# A helical minibinder against a Clostridium DUF5659 protein

The starting design was a 94-residue helical minibinder set against the strands of a DUF5659 domain-containing protein from Clostridium. All structures and outcomes here were computed, and none was measured.

Target sequence: MKNTSKYYIIKNKDIATTIEVLTGQHPFMYPNKFEEGSFVYSFVNDEKFREIYDLVMDLLHKNANKK

Starting design: SEEEKVEEIKRMLAAMLLQMMPGGASEEELDKVIDGIAERLRGKEDVSVEEFKRIIREVARENPGMASFLKEVLKREKDLREAVRKIRRILRRQ

The two are predicted to dock like this:
């Protein structure tokens, strides 16, 4: 992950909820500028967030490739 | 607390500004902009759209590398009004 900002935007609600549960961090929900009716979820991009986000995304990719 | 409000405003500003920012722009400079705006809102109980615009102009002067981007943000009236609504909700929270 090469985002250097203190903040990271997640667009998928299920992923954002998973990250919230695993990190204990409550994101800020903001309207998606490019997709009316949906939201983006703003997290503090600290080391714990980055580690958990990478693990979650790795698991999602592995599970999507099974079967 | 005032610190919780400031941090929530920063996350809100990040959500708004990161969506608007062109690819390849400096995210570290954006962080300075977010901090500058949030600090100027610290301790306030309310803010108008015009005051929010004034704050953005002040932060743009202090961050010349972001001035062109912030000038475009200042043109987005609908987005500015929405941001002010969310900021006011945060500032008024007990």
């Amino acid at each position: 992950m090469k985002n250097t900002s203190k903040y990271y935007i997640i667009k998928n609600k299920d992923i954002a909820t998973t990250i919230e549960v695993l990190t204990g961090q409550h994101p800020f929900m903001y309207p998606n500028k490019f997709e009316e009716g949906s939201f983006v979820y703003s997290f503090v991009n600290d080391e714990k967030f980055r580690e958990i986000y990478d693990l979650v995304m790795d698991l999602l990719h592995k599970n999507a490739n099974k079967k | 607390s005032e610190e919780e409000k400031v941090e929530e405003i920063k996350r809100m500003l990040a959500a708004m500004l990161l969506q608007m920012m062109p690819g390849g722009a400096s995210e570290e400079e954006l962080d300075k902009v977010i901090d500058g705006i949030a600090e100027r809102l610290r301790g306030k109980e309310d803010v108008s759209v015009e005051e929010f615009k004034r704050i953005i102009r002040e932060v743009a002067r202090e961050n010349p590398g972001m001035a062109s981007f912030l000038k475009e943000v200042l043109k987005r009236e609908k987005d500015l009004r929405e941001a002010v609504r969310k900021i006011r909700r945060i500032l008024r929270r007990q």

The binder's helix 1 lay across the target's aromatic residues Y7, F28 and Y30. Helix 2 met the target's N-terminal loop around S5 and K6, while helix 5 reached its F28, Y30, P31 and K33.

## Trial 1: Q19D

Binder Q19, on helix 1, hydrogen-bonded to the target backbone at P31 and K33 and rested against K33 and V40. What Q19D did was sharply reduce predicted binding, leaving no reliable pose. Aspartate is probably too short for those bonds, and it lacks glutamine's hydrogen-bond donor.

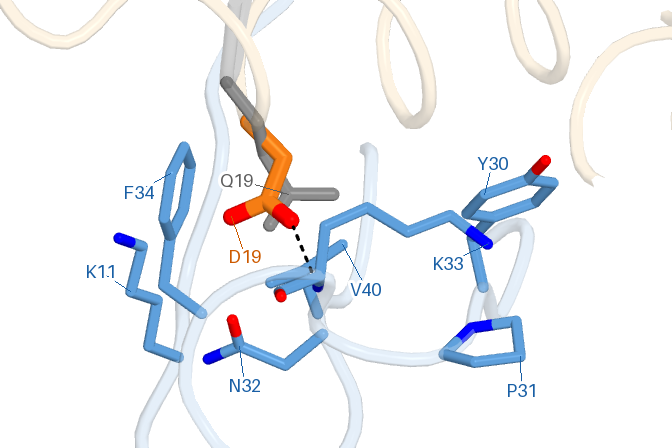
Q19D, with the old side chain gray, the new one orange, and target residues including P31, K33 and V40 blue. Only one of the repeated predictions is pictured each time, with dashes for its possible hydrogen bonds; the description keeps to bonds found in a majority of the models.

## Trial 2: A14W

Binder A14, also on helix 1, touched target Y7. For this binder, A14W was predicted to hinder binding severely. The complex could not be placed with confidence, perhaps because an indole cannot fit where a methyl group sat.

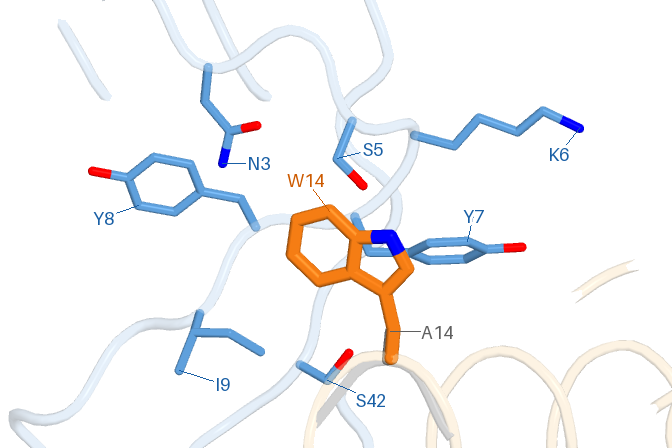
A14W laid onto the earlier pose, near target Y7, I9 and S42.

## Trial 3: A14Q

A14Q put a slimmer, flexible side chain in place of the alanine facing target Y7. As modeled, it appeared to impair binding. No dependable pose emerged, but even glutamine may have been too large for the site.

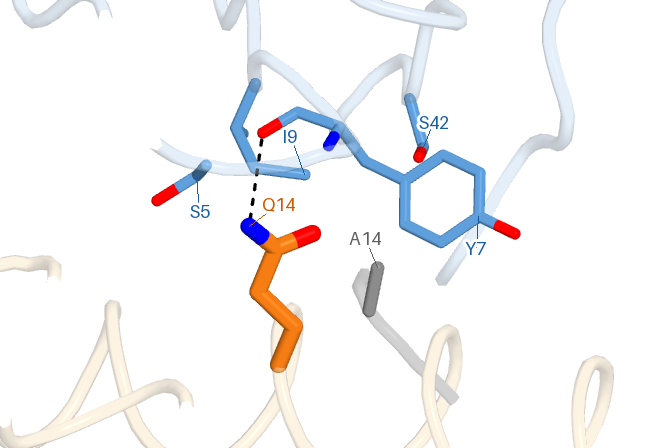
A14Q beside target S5, Y7, I9 and S42.

## Trial 4: A15E

The neighboring binder residue, A15, lay against target Y30. A15E greatly reduced predicted binding and left the docking uncertain. A longer, charged side chain would probably be hard to bury against the target's strands.

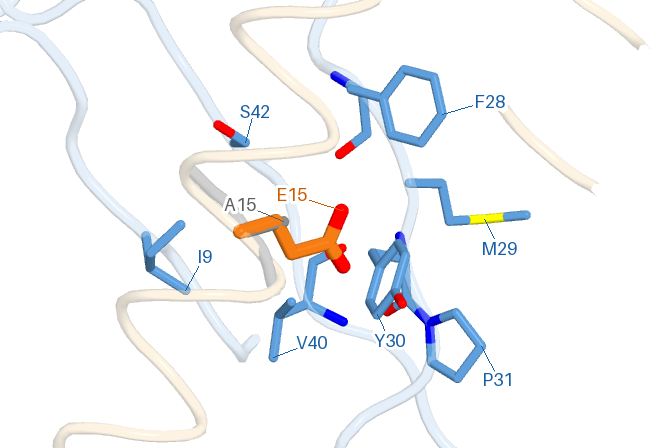
A15E laid onto the earlier pose, near target F28, Y30 and V40.

## Trial 5: Q19Y and I34H

Q19Y replaced the glutamine bonded to the target backbone, and I34H replaced a helix 2 residue touching target Y7. Together they were predicted to hinder binding badly. There was no trustworthy pose, and the effect of losing the amide could not be separated from that of making position 34 more polar.

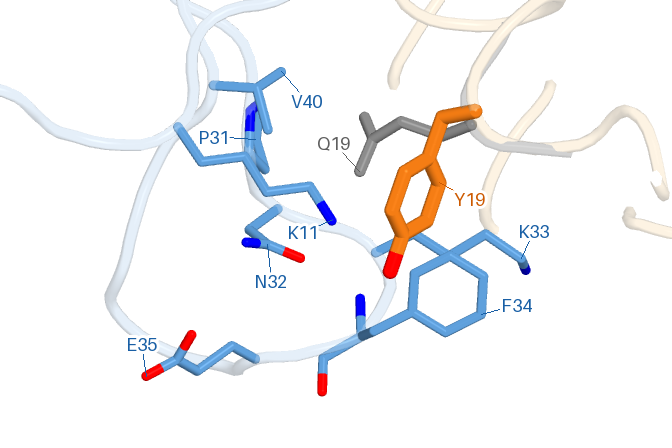
Q19Y laid onto the earlier pose, near target P31, K33 and V40.

## Trial 6: Q19L

Q19L exchanged the amide bonded to target P31 and K33 for a hydrocarbon of similar size. Modeled binding was heavily impaired, with no settled pose. Since leucine's side chain cannot hydrogen-bond, the position likely depended on glutamine's bonding as well as its shape.

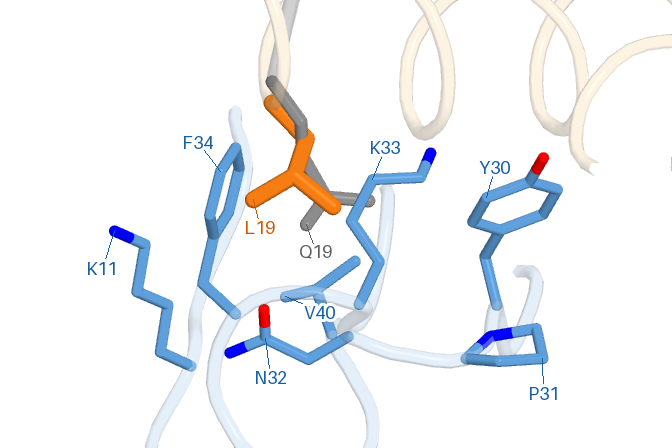
Q19L among target P31, N32, K33 and V40.

## Trial 7: E27N

Binder E27, on helix 2, hydrogen-bonded to the backbone of target T4 and S5. E27N left predicted binding essentially as it was and was not kept.

N27 only grazed S5, and binder D31 lost its hold on that residue. Meanwhile binder G24 and S26 gained hydrogen bonds to the backbone of target I9 and K6, respectively, and binder A25 met target Y8. These gains may have offset the losses.

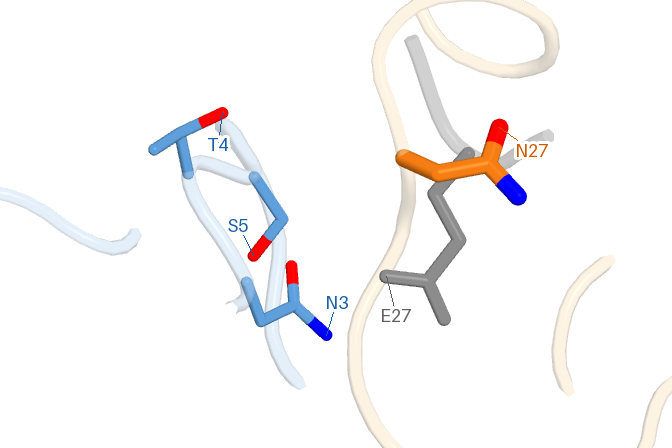
E27N beside target N3, T4 and S5.

## Trial 8: M16V and D35E

Binder M16, on helix 1, leaned on target Y30, while D35, on helix 2, formed a salt bridge with target K6. The pairing of M16V and D35E was computed to be roughly binding-neutral, so the starting design was retained.

V16 still touched Y30, as binder E82 now did too, but E35 scarcely reached K6. Each change preserved the side chain's general character, which may explain the tolerance, although opposing effects could have canceled.

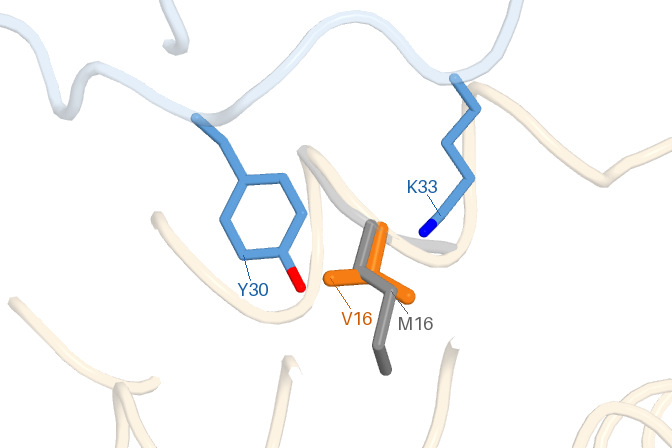
M16V with target Y30 and K33.

## Trial 9: R11M

Binder R11, on helix 1, lay among target Y7, F28 and V44 and made a backbone hydrogen bond to target S42. When R11M was modeled, it appeared to enhance binding, and this became the best design so far.

M11 kept those interactions and added packing against target P27, S42 and F43. A flexible, uncharged side chain probably suited this largely nonpolar patch better than arginine, whose charge is costly to remove from water.

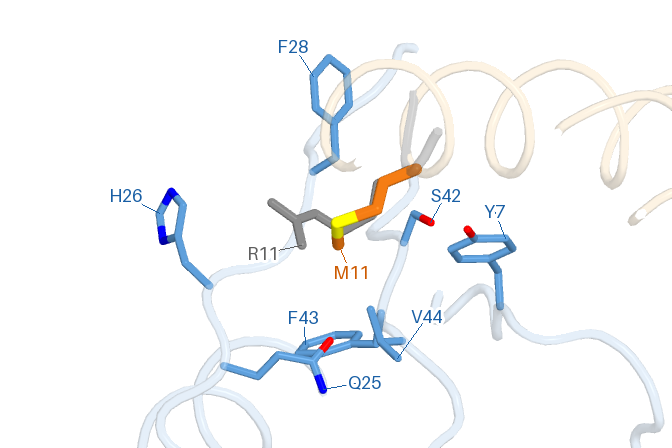
R11M among target Y7, F28, S42, F43 and V44.

## Trial 10: E82V

Binder E82, on helix 5, rested on target P31. E82V boosted predicted binding and was carried forward with R11M.

V82 only brushed target Y30 and P31, so the contacts did not explain the gain. Removing a carboxylate from beside those rings may have helped.

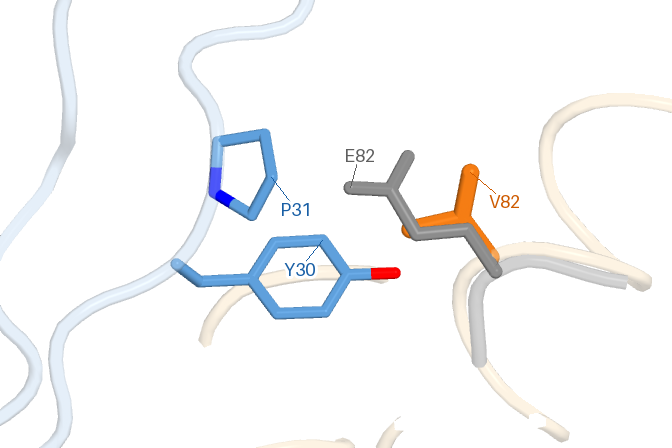
E82V next to target Y30 and P31.

## Trial 11: A15M

A15M placed a long nonpolar side chain where the binder's alanine met target Y30. It was predicted to hinder binding severely, gave no reliable pose and was dropped. Because glutamate had fared similarly, size seemed a likelier obstacle than charge alone.

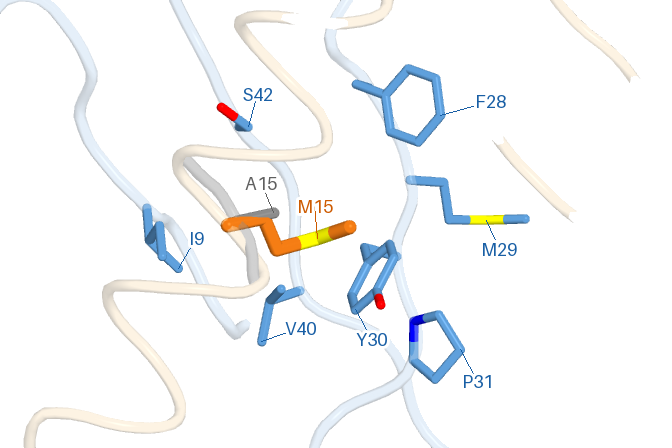
A15M laid onto the earlier pose, near target I9, Y30 and V40.

## Trial 12: A14E

A14E introduced an acid at the binder alanine touching target Y7. In the model it greatly impaired binding, and the binder's placement was uncertain. With tryptophan and glutamine also disfavored, the position apparently had little spare room, and burying a charge may have added to the cost.

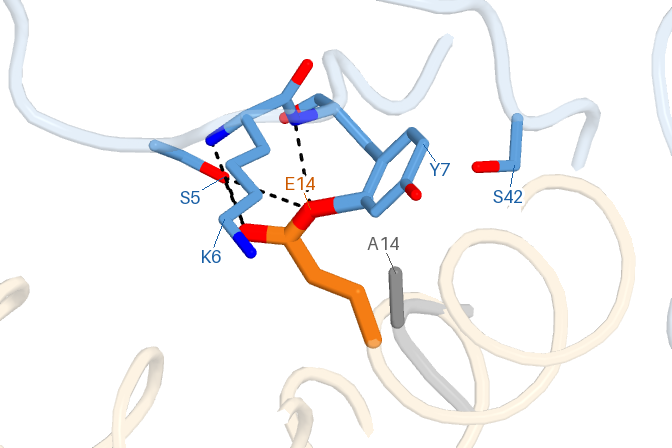
A14E beside target S5, K6, Y7 and S42.

## Trial 13: M16F

M16F offered target Y30 an aromatic neighbor in place of the binder's methionine. The change raised predicted binding and joined the best design so far.

F16 kept the Y30 contact. Elsewhere, binder A83 gained a backbone hydrogen bond to Y30, binder D79 settled against target K33, and binder E27 bonded to the backbone of target T4. The rigid ring may have seated Y30 better between helices 1 and 5.

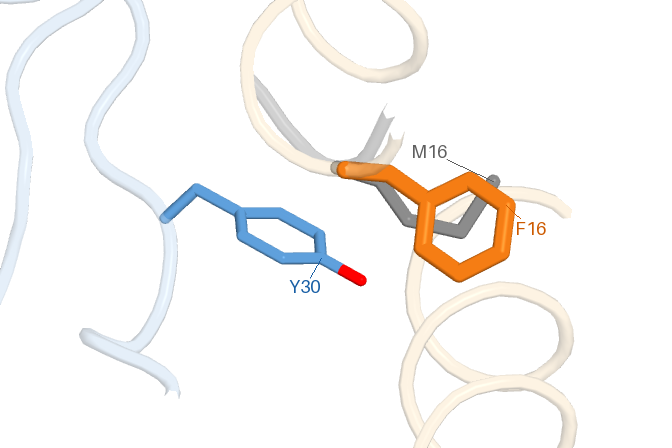
M16F with target Y30.

## Trial 14: G23P and V82I

Binder G23, in the loop after helix 1, had no lasting target contact, while V82 by now rested on target P31. G23P and V82I together helped predicted binding, and both were kept.

I82 stayed on P31, and P23 made no steady contact. Binder L18 gained packing against target K2, N3 and T4, while binder E27 lost its bond to T4 and D31 its packing against target S5. Proline may have stiffened the loop, or isoleucine covered P31 better, but neither change was tested alone.

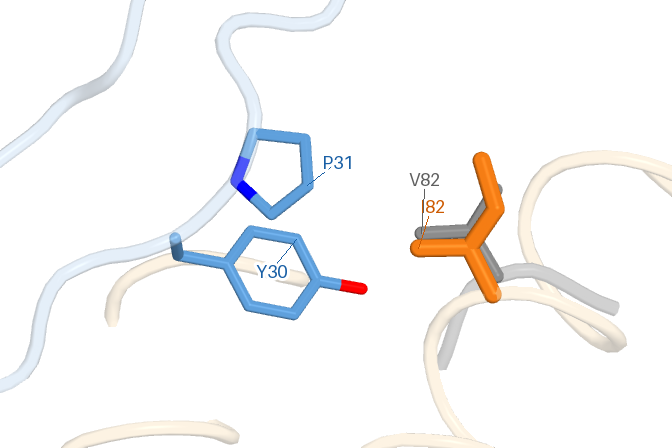
V82I next to target Y30 and P31.

## Trial 15: D35A

D35A removed the binder carboxylate paired with target K6. Modeled binding was strongly impaired, and the change was discarded.

A35 had no lasting target contact. Binder L18 lost target K2, N3 and T4, although binder E27 and D31 regained contacts around T4 and S5. Glutamate had been tolerated alongside M16V while hardly touching K6, so a nearby negative charge may have mattered more than an exact salt bridge.

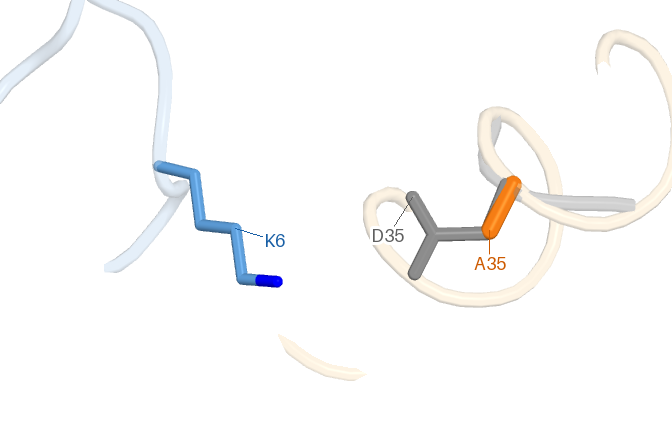
D35A with target K6.

## Trial 16: E8K

Binder E8, on helix 1, lay against target F28. E8K reversed its charge, left predicted binding about as it was, and was not adopted. K8 touched F28 too, suggesting that the contact relied on the hydrocarbon stem common to both residues.

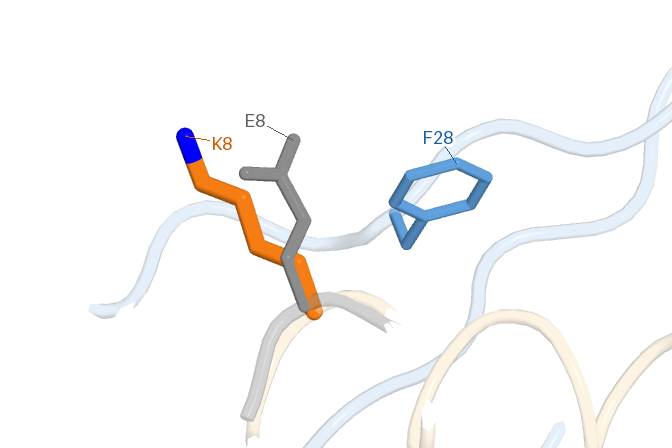
E8K with target F28.

## The final design

The best design overall came from trial 14 and carried R11M, M16F, G23P and E82I, the last reached by way of valine. Its predicted binding was far better than that of the start, and its interface was modeled with confidence.

Final design: SEEEKVEEIKMMLAAFLLQMMPPGASEEELDKVIDGIAERLRGKEDVSVEEFKRIIREVARENPGMASFLKEVLKREKDLRIAVRKIRRILRRQ

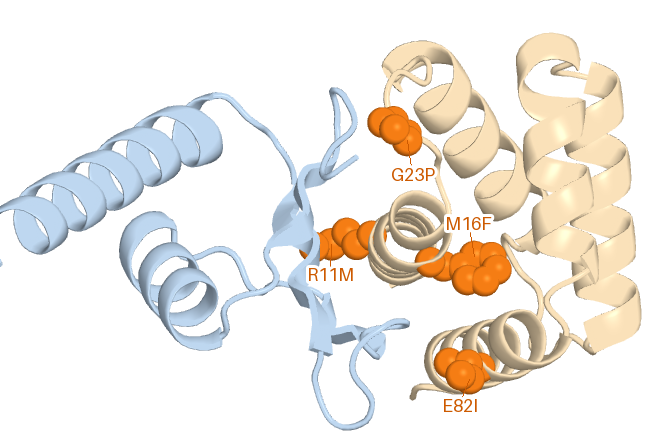
The final complex, with the target pale blue, the binder pale orange, and side chains that differ from the start as orange spheres.

## What this target wants from a binder

The predictions favored a binder whose helix 1 fitted closely over target Y7, F28 and Y30. That meant methionine at binder position 11, phenylalanine at 16, small alanines at 14 and 15, and glutamine at 19 to bond with the target backbone at P31 and K33.

Around this core, they favored an acid at binder position 35 near target K6 and a branched nonpolar residue at 82 near target P31. Proline at 23 was supported only together with isoleucine at 82, while binder positions 8 and 27 each tolerated the one substitution tried. The changes to avoid, by these predictions, were enlarging A14 or A15, replacing Q19, and removing the negative charge at position 35.